Biochemist: The target is the tyrosine recombinase XerD from Pseudomonadota: MQALDESSNPHVKLITKVALATGGRWGECEGLKTQQVRAGRVQFAQTKSKKTRAVPISQELADAIEAHATTRPKDTDRLFDSSYGAFLKALERAGLPLPEGQASHVLRHTFASHFMINGGNILTLQRVLGHASLTMTMRYAHLAPDHMQEVLALNPLANPGRKSVGSSKKKAPNQKS

The starting minibinder is: MSIFEEFYKKARELFDKAKAKGLTSEEAVQEAREEFQKKYLPEFVAKLRSLSGSDDYDDMKEIIVISFAAYLLLLLLDD

Structure prediction before any mutation:
């Protein structure tokens, strides 16, 4: 039984990459139109707030999306055919141990966890994820690295004038303010 | 290198090792998952706990298991 996998596999693969790269929900990524991906960004329309958001992506991913777009029939502006069933079958075929919950959220949770653990800002994450309430975004807040040392760099006294590694001036004994 | 780049590198390593034995892609995913859980999971949990603001072992384990599964899915789909 190969027909479904062959016809859907290019779509599932690229949608999966987009979701992991942007935190978009499966439906937002699957429903992307060609004009929503340009200038190195993916623009997701229609949030609860009716605001759009644009998430930057790598050049490699942008190139892959553009190449895929050239294969699309000219009578549609959709980048992808509906592929959720094929995605679920790929998960099932792999026998992957996923937490209880919906498979459609695994990619978004992976993105959000990565973002926070790598030192991302929680308010930025909220914006990237779109209409998620801050309460839902706060579930990721505890993953943030210890930021206490930032106090040393971000207080009003940290760089009187600026942190001066400085050019050649700082080869002599330091003066500190 | 971020800890998640280490996850992907390990996922690729274990998948390729299984494929080199002649396993199908689906068999390779299962073997990679089992070997990761047996040999490497505690190491990555410890690393994640040291980087995050949380010391909740089960929470860190869940994140690692999900992340590793997402990477194996990408490898399966590329193959």
């Amino acid at each position: 039984m190969q027909a479904l996998d062959e016809s859907s596999n290019p779509h599932v693969k690229l949608i999966t990459k987009v979701a992991l790269a942007t935190g978009g929900r499966w439906g937002e990524c699957e429903g992307l139109k060609t004009q929503q991906v340009r200038a190195g960004r993916v623009q997701f329309a229609q949030t609860k707030s009716k605001k759009t958001r644009a998430v930057p992506i790598s050049q490699e991913l942008a190139d892959a999306i553009e190449a895929h777009a050239t294969t699309r029939p000219k009578d549609t502006d959709r980048l992808f055919d509906s592929s959720y069933g094929a995605f679920l079958k790929a998960l099932e075929r792999a026998g992957l141990p996923l937490p209880e919950g919906q498979a459609s959220h695994v990619l978004r949770h992976t993105f959000a966890s990565h973002f926070m653990i790598n030192g991302g800002n929680i308010l930025t994450l909220q914006r990237v994820l779109g209409h998620a309430s801050l309460t839902m975004t706060m579930r990721y807040a505890h993953l943030a690295p210890d930021h206490m040392q930032e106090v040393l760099a971000l207080n009003p006294l940290a760089n009187p004038g600026r942190k001066s590694v400085g050019s050649s001036k700082k080869k002599a004994p330091n003066q500190k303010s | 290198m971020s800890i998640f780049e280490e996850f992907y590198k390990k996922a690729r390593e274990l998948f390729d090792k299984a494929k080199a034995k002649g396993l199908t892609s689906e068999e390779a995913v299962q073997e990679a998952r089992e070997e990761f859980q047996k040999k490497y999971l505690p190491e990555f949990v410890a690393k994640l706990r040291s980087l995050s603001g949380s010391d909740d072992y089960d929470d860190m384990k869940e994140i690692i298991v999900i992340s590793f599964a997402a990477y194996l899915l990408l490898l399966l789909l590329d193959d």

Structural biologist: None of these binders has been made or assayed; the structures and binding effects are all predictions.

Biochemist: True or false: lysine in place of Arg33 and isoleucine in place of Ala69 would cost the binder some binding.

Structural biologist: True, a loss is predicted. Arg33 hydrogen-bonds to the backbone of target Ala94 and Gly95, whereas lysine, with fewer donors, holds only Gly95. Position 69 rests against target Leu96 either way. The starting design remains our template.

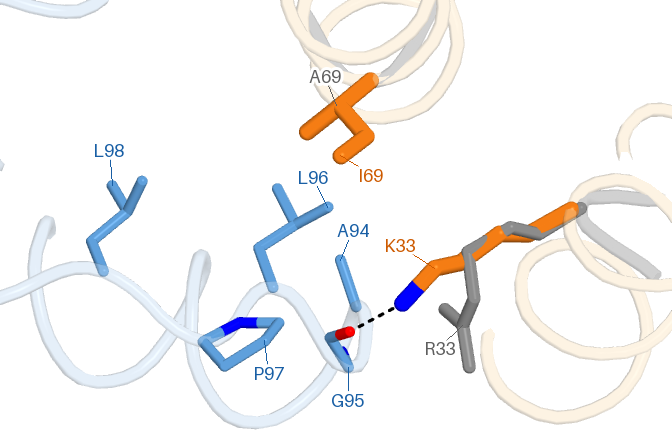
Lysine in place of Arg33 and isoleucine in place of Ala69, old side chains gray and new orange, with target Ala94, Gly95 and Leu96 in blue. Throughout, dashed lines are the polar contacts of just the one model drawn; the text counts only contacts that most of the models share.

Biochemist: How would isoleucine in place of Leu72, phenylalanine in place of Leu77 and proline in place of Asp78 change the interaction?

Structural biologist: They are expected to weaken it. Ile72 only grazes the target, and Phe77 keeps leucine's contacts with target Val12 and Lys13. Proline gives up salt bridges to target Lys13 and Lys17, a plausible cost even though binder Asp79 now pairs with Lys13.

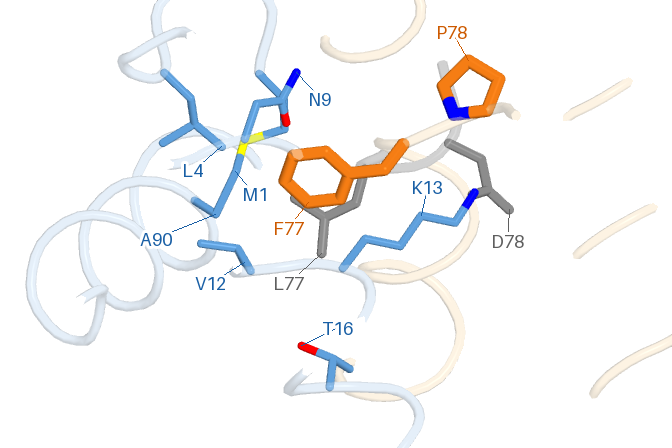
Phenylalanine in place of Leu77 and proline in place of Asp78, near target Val12 and Lys13.

Biochemist: What is the impact of serine in place of Glu26 and arginine in place of Gln30?

Structural biologist: Predicted binding is about the same. The second helix loses its salt bridge to target Arg93, and binder Asp78 parts from target Lys17. Arg30 may compensate by hydrogen-bonding to the backbone of target Glu92 and Arg93. Neither substitution is kept.

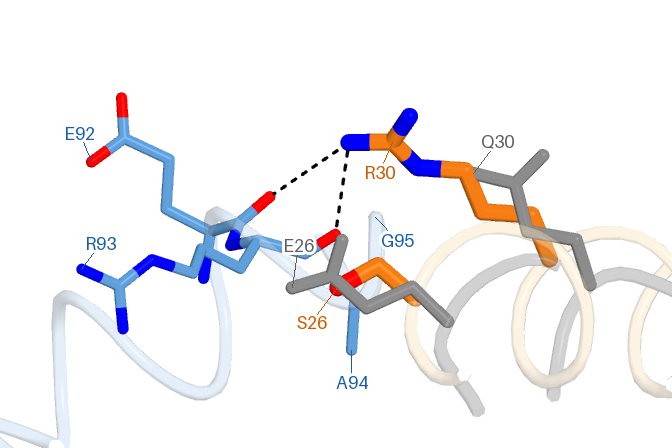
Serine in place of Glu26 and arginine in place of Gln30, near target Glu92 and Arg93.

Biochemist: Is binding diminished in the variant with arginine in place of Leu51, phenylalanine in place of Ile63 and isoleucine in place of Leu73?

Structural biologist: Yes, in the prediction. Arg51 gains a hydrogen bond to the backbone of target Ile117, but Phe63 trades target Ser113 and Ile117 for His109 and His142, and Ile73 loses target Ala90. The original hydrophobic shapes may fit better.

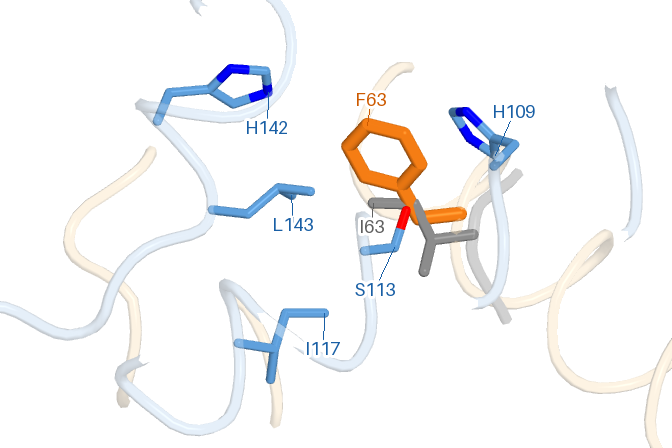
Phenylalanine in place of Ile63, among target His109, Ile117, His142 and Leu143.

Biochemist: With arginine in place of Gln30, tyrosine in place of Ile66 and valine in place of Ala70, should the binder improve?

Structural biologist: Yes, improvement is expected, and this becomes the template. On the third helix, Tyr66 reaches target Pro97 and Pro99, while Val70 settles against target Leu20, Leu107 and Thr110, which alanine hardly reached. Arg30 makes no lasting contact, so fuller packing is the likelier cause.

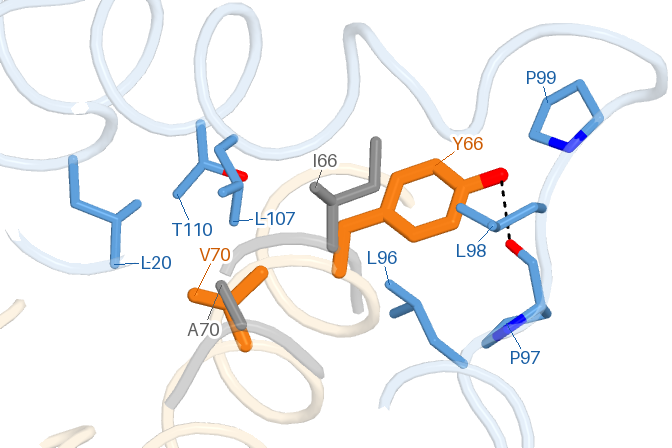
Tyrosine in place of Ile66 and valine in place of Ala70, with target Leu20, Pro97, Pro99 and Thr110.

Biochemist: True or false: valine in place of Leu48, methionine in place of Leu77 and asparagine in place of Asp78 would cost some binding.

Structural biologist: True, modelled binding drops. Val48 still meets target Ile117, but Met77 loses target Val12 and Thr16, and neutral Asn78 cannot form salt bridges with target Lys13 and Lys17.

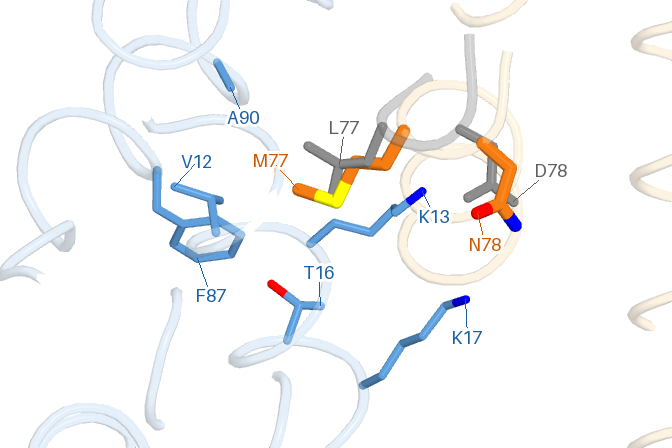
Methionine in place of Leu77 and asparagine in place of Asp78, near target Val12, Lys13 and Lys17.

Biochemist: How would aspartate in place of Glu5 and leucine in place of Ile63 change the interaction?

Structural biologist: They are predicted to weaken it, though the contacts don't clearly say why. Position 5 stays off the interface, Leu63 keeps target Leu143 and adds Ser113, and binder Tyr66 loses target Pro99.

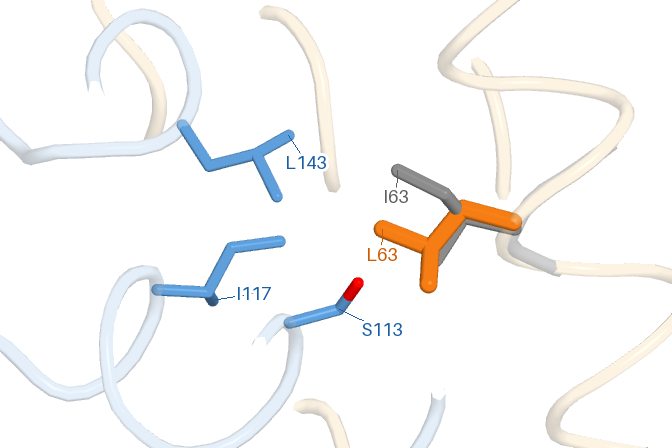
Leucine in place of Ile63, with target Ser113, Ile117 and Leu143.

Biochemist: Identify the impact of methionine in place of Leu51, alanine in place of Leu76 and arginine in place of Leu77.

Structural biologist: Computed binding strength falls sharply. Met51 remains peripheral, Ala76 no longer reaches target Ala94, and Arg77 loses target Val12 and Thr16. Binder Asp78 also loses its bridge to target Lys17. Removing both leucines probably loosens this end of the third helix.

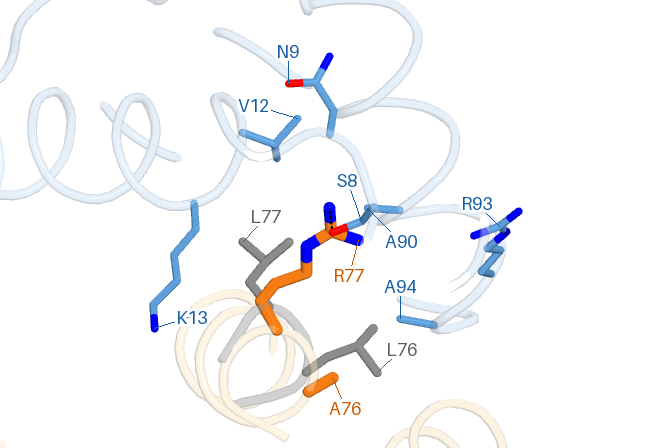
Alanine in place of Leu76 and arginine in place of Leu77, near target Val12, Lys13 and Ala94.

Biochemist: Is binding diminished with isoleucine in place of Phe4, glutamine in place of Arg33 and aspartate in place of Ser52?

Structural biologist: Yes, predicted binding is diminished. On the first helix, the smaller Ile4 keeps target His114 and Ile117 but loses Asn118. Gln33 gains target Pro97, and Asp52 shifts from target Leu143 to His142. No single substitution can be blamed.

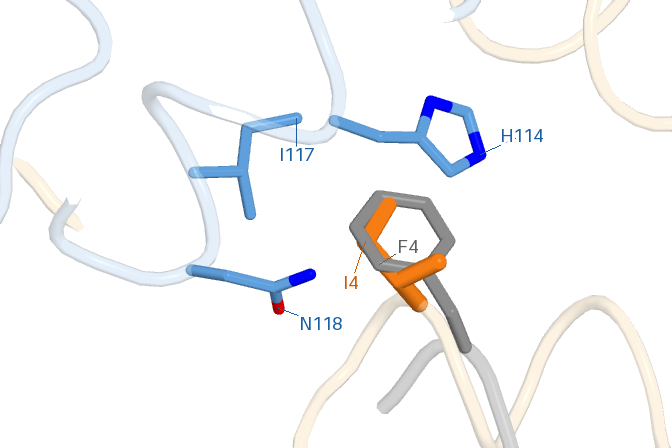
Isoleucine in place of Phe4, with target His114, Ile117 and Asn118.

Biochemist: If we introduced isoleucine in place of Arg33 and lysine in place of Tyr71, should we expect improvement?

Structural biologist: No, expect a steep decline. Tyr71 lies against target His114 and hydrogen-bonds to it; lysine does neither. That probably outweighs the new contact between binder Ile33 and target Leu96.

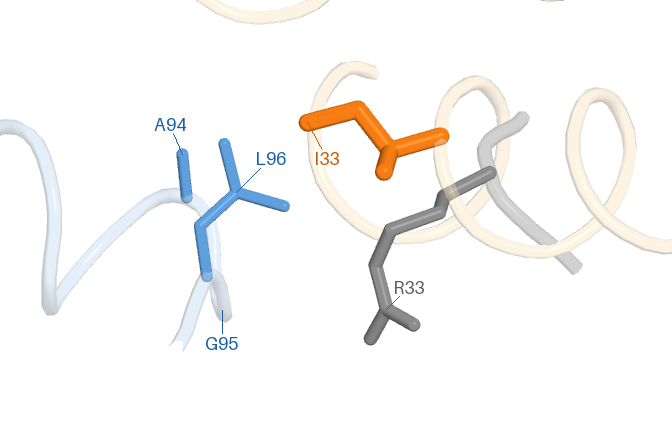
Isoleucine in place of Arg33, beside target Ala94, Gly95 and Leu96.

Biochemist: True or false: glutamine in place of Leu51, proline in place of Gly53 and leucine in place of Ser67 would cost some binding.

Structural biologist: True, by prediction, despite new hydrogen bonds from Gln51 to the target backbone. In the binder's loop, proline meets target Pro145 but loses glycine's backbone hydrogen bond with target Ala144, perhaps because it is rigid and lacks an amide hydrogen. Leu67 only skims the surface.

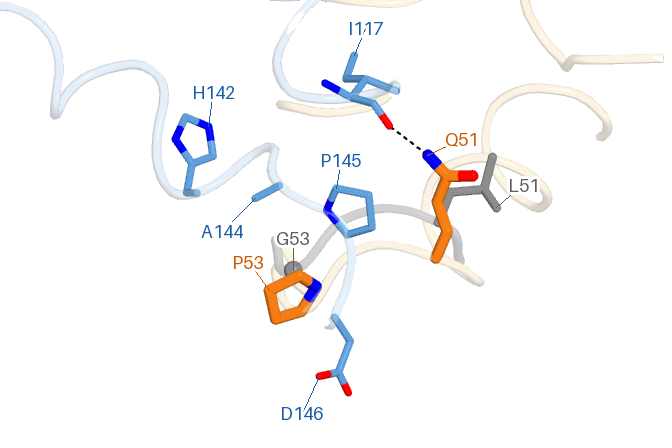
Glutamine in place of Leu51 and proline in place of Gly53, near target Ile117, Ala144 and Pro145.

Biochemist: How would isoleucine in place of Val29, histidine in place of Leu51 and isoleucine in place of Leu76 change things?

Structural biologist: The modelled interaction weakens. Both isoleucines retain target Ala94, and His51 stays marginal. The cause may be indirect, since binder Tyr66 and Val70 lose target Pro99 and Leu107, respectively.

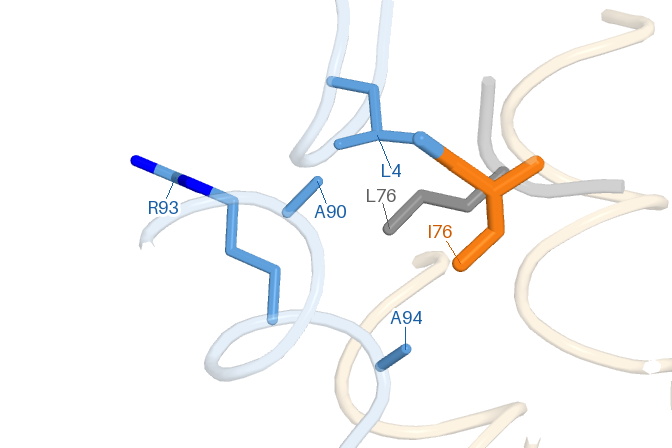
Isoleucine in place of Leu76, near target Ala90 and Ala94.

Biochemist: What is the impact of arginine in place of Lys21, histidine in place of Ser67 and tyrosine in place of Leu76?

Structural biologist: Predicted binding strength increases, making this the template. Serine only brushed target Thr110 and His114, but His67 sits against both and hydrogen-bonds to His114. Tyr76 covers target Ala90 as well as Ala94, and binder Tyr66 shifts onto target Val106 and His109. Arg21 has no stable contact, so the new rings probably account for the gain.

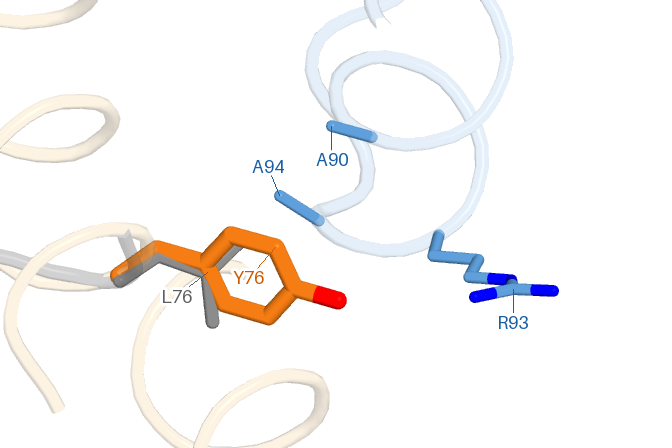
Tyrosine in place of Leu76, with target Ala90, Arg93 and Ala94.

Biochemist: Is binding diminished in the variant with asparagine in place of His67 and alanine in place of Leu73?

Structural biologist: Yes, the predicted loss is large. Asn67 gives up the packing and hydrogen bond at target His114, while Ala73 falls short of target Phe87 and Leu91. Either loss could matter.

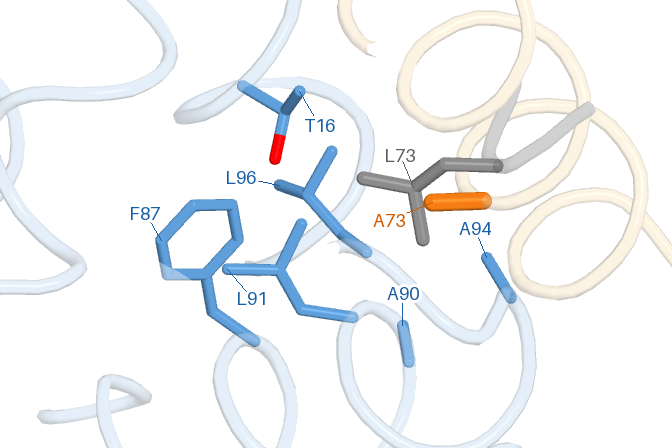
Alanine in place of Leu73, near target Phe87, Ala90 and Leu91.

Biochemist: Should we expect improvement from lysine in place of Leu51 and threonine in place of Ser52?

Structural biologist: Yes, improvement is expected, and both are kept. Leu51 hardly met the target, whereas Lys51 leans on target Ile117, perhaps through its long aliphatic stem. Thr52 touches lightly, as serine did, and binder Gly53 loses its hydrogen bond to target Ala144, so the contacts explain the gain only partly.

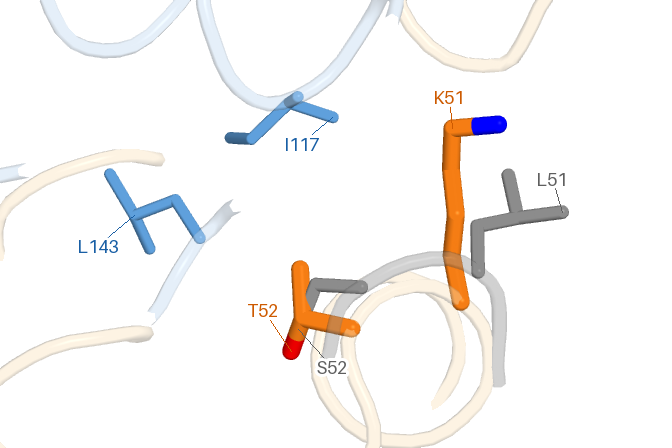
Lysine in place of Leu51 and threonine in place of Ser52, with target Ile117 and Leu143.

Biochemist: Which design comes out best?

Structural biologist: That variant, which is predicted to bind far better than the start. It carries Arg30, Lys51, Thr52, Tyr66, His67, Val70 and Tyr76 along the binding helices, plus Arg21: MSIFEEFYKKARELFDKAKARGLTSEEAVREAREEFQKKYLPEFVAKLRSKTGSDDYDDMKEIIVYHFAVYLLLLYLDD

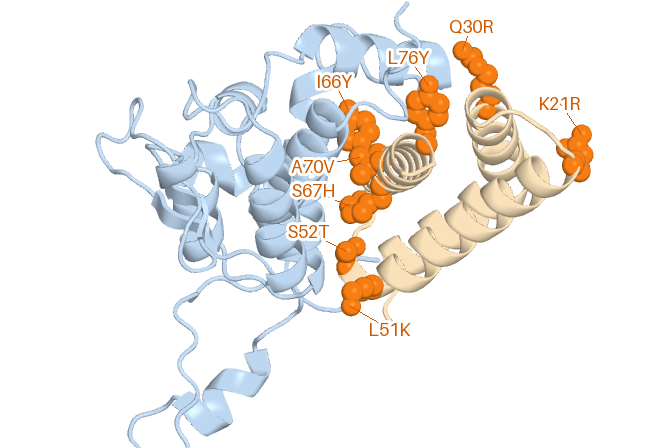
The final complex, with the target pale blue, the binder pale orange and substituted side chains as orange spheres.

Biochemist: What does this target want from a binder?

Structural biologist: The predictions favor a largely hydrophobic third helix. Binder Ile63 meets target Ile117 and Leu143, Val70 and Leu74 meet target Leu20, Leu73 meets target Leu91, and Leu77 meets target Val12 and Thr16. Rings are favored at binder positions 66 and 76, as are Phe4 and a hydrogen-bonding His67 against target His114. Acidic side chains supply polar anchors: binder Asp59 for target His142, and binder Asp78 for target Lys13 and Lys17.

They disfavor variants with alanine at binder position 73 or 76, a positive charge at 71 or 77, no acid at 78, proline at 53, or leucine or phenylalanine at 63. Since the substitutions always came in groups, each individual preference remains an inference.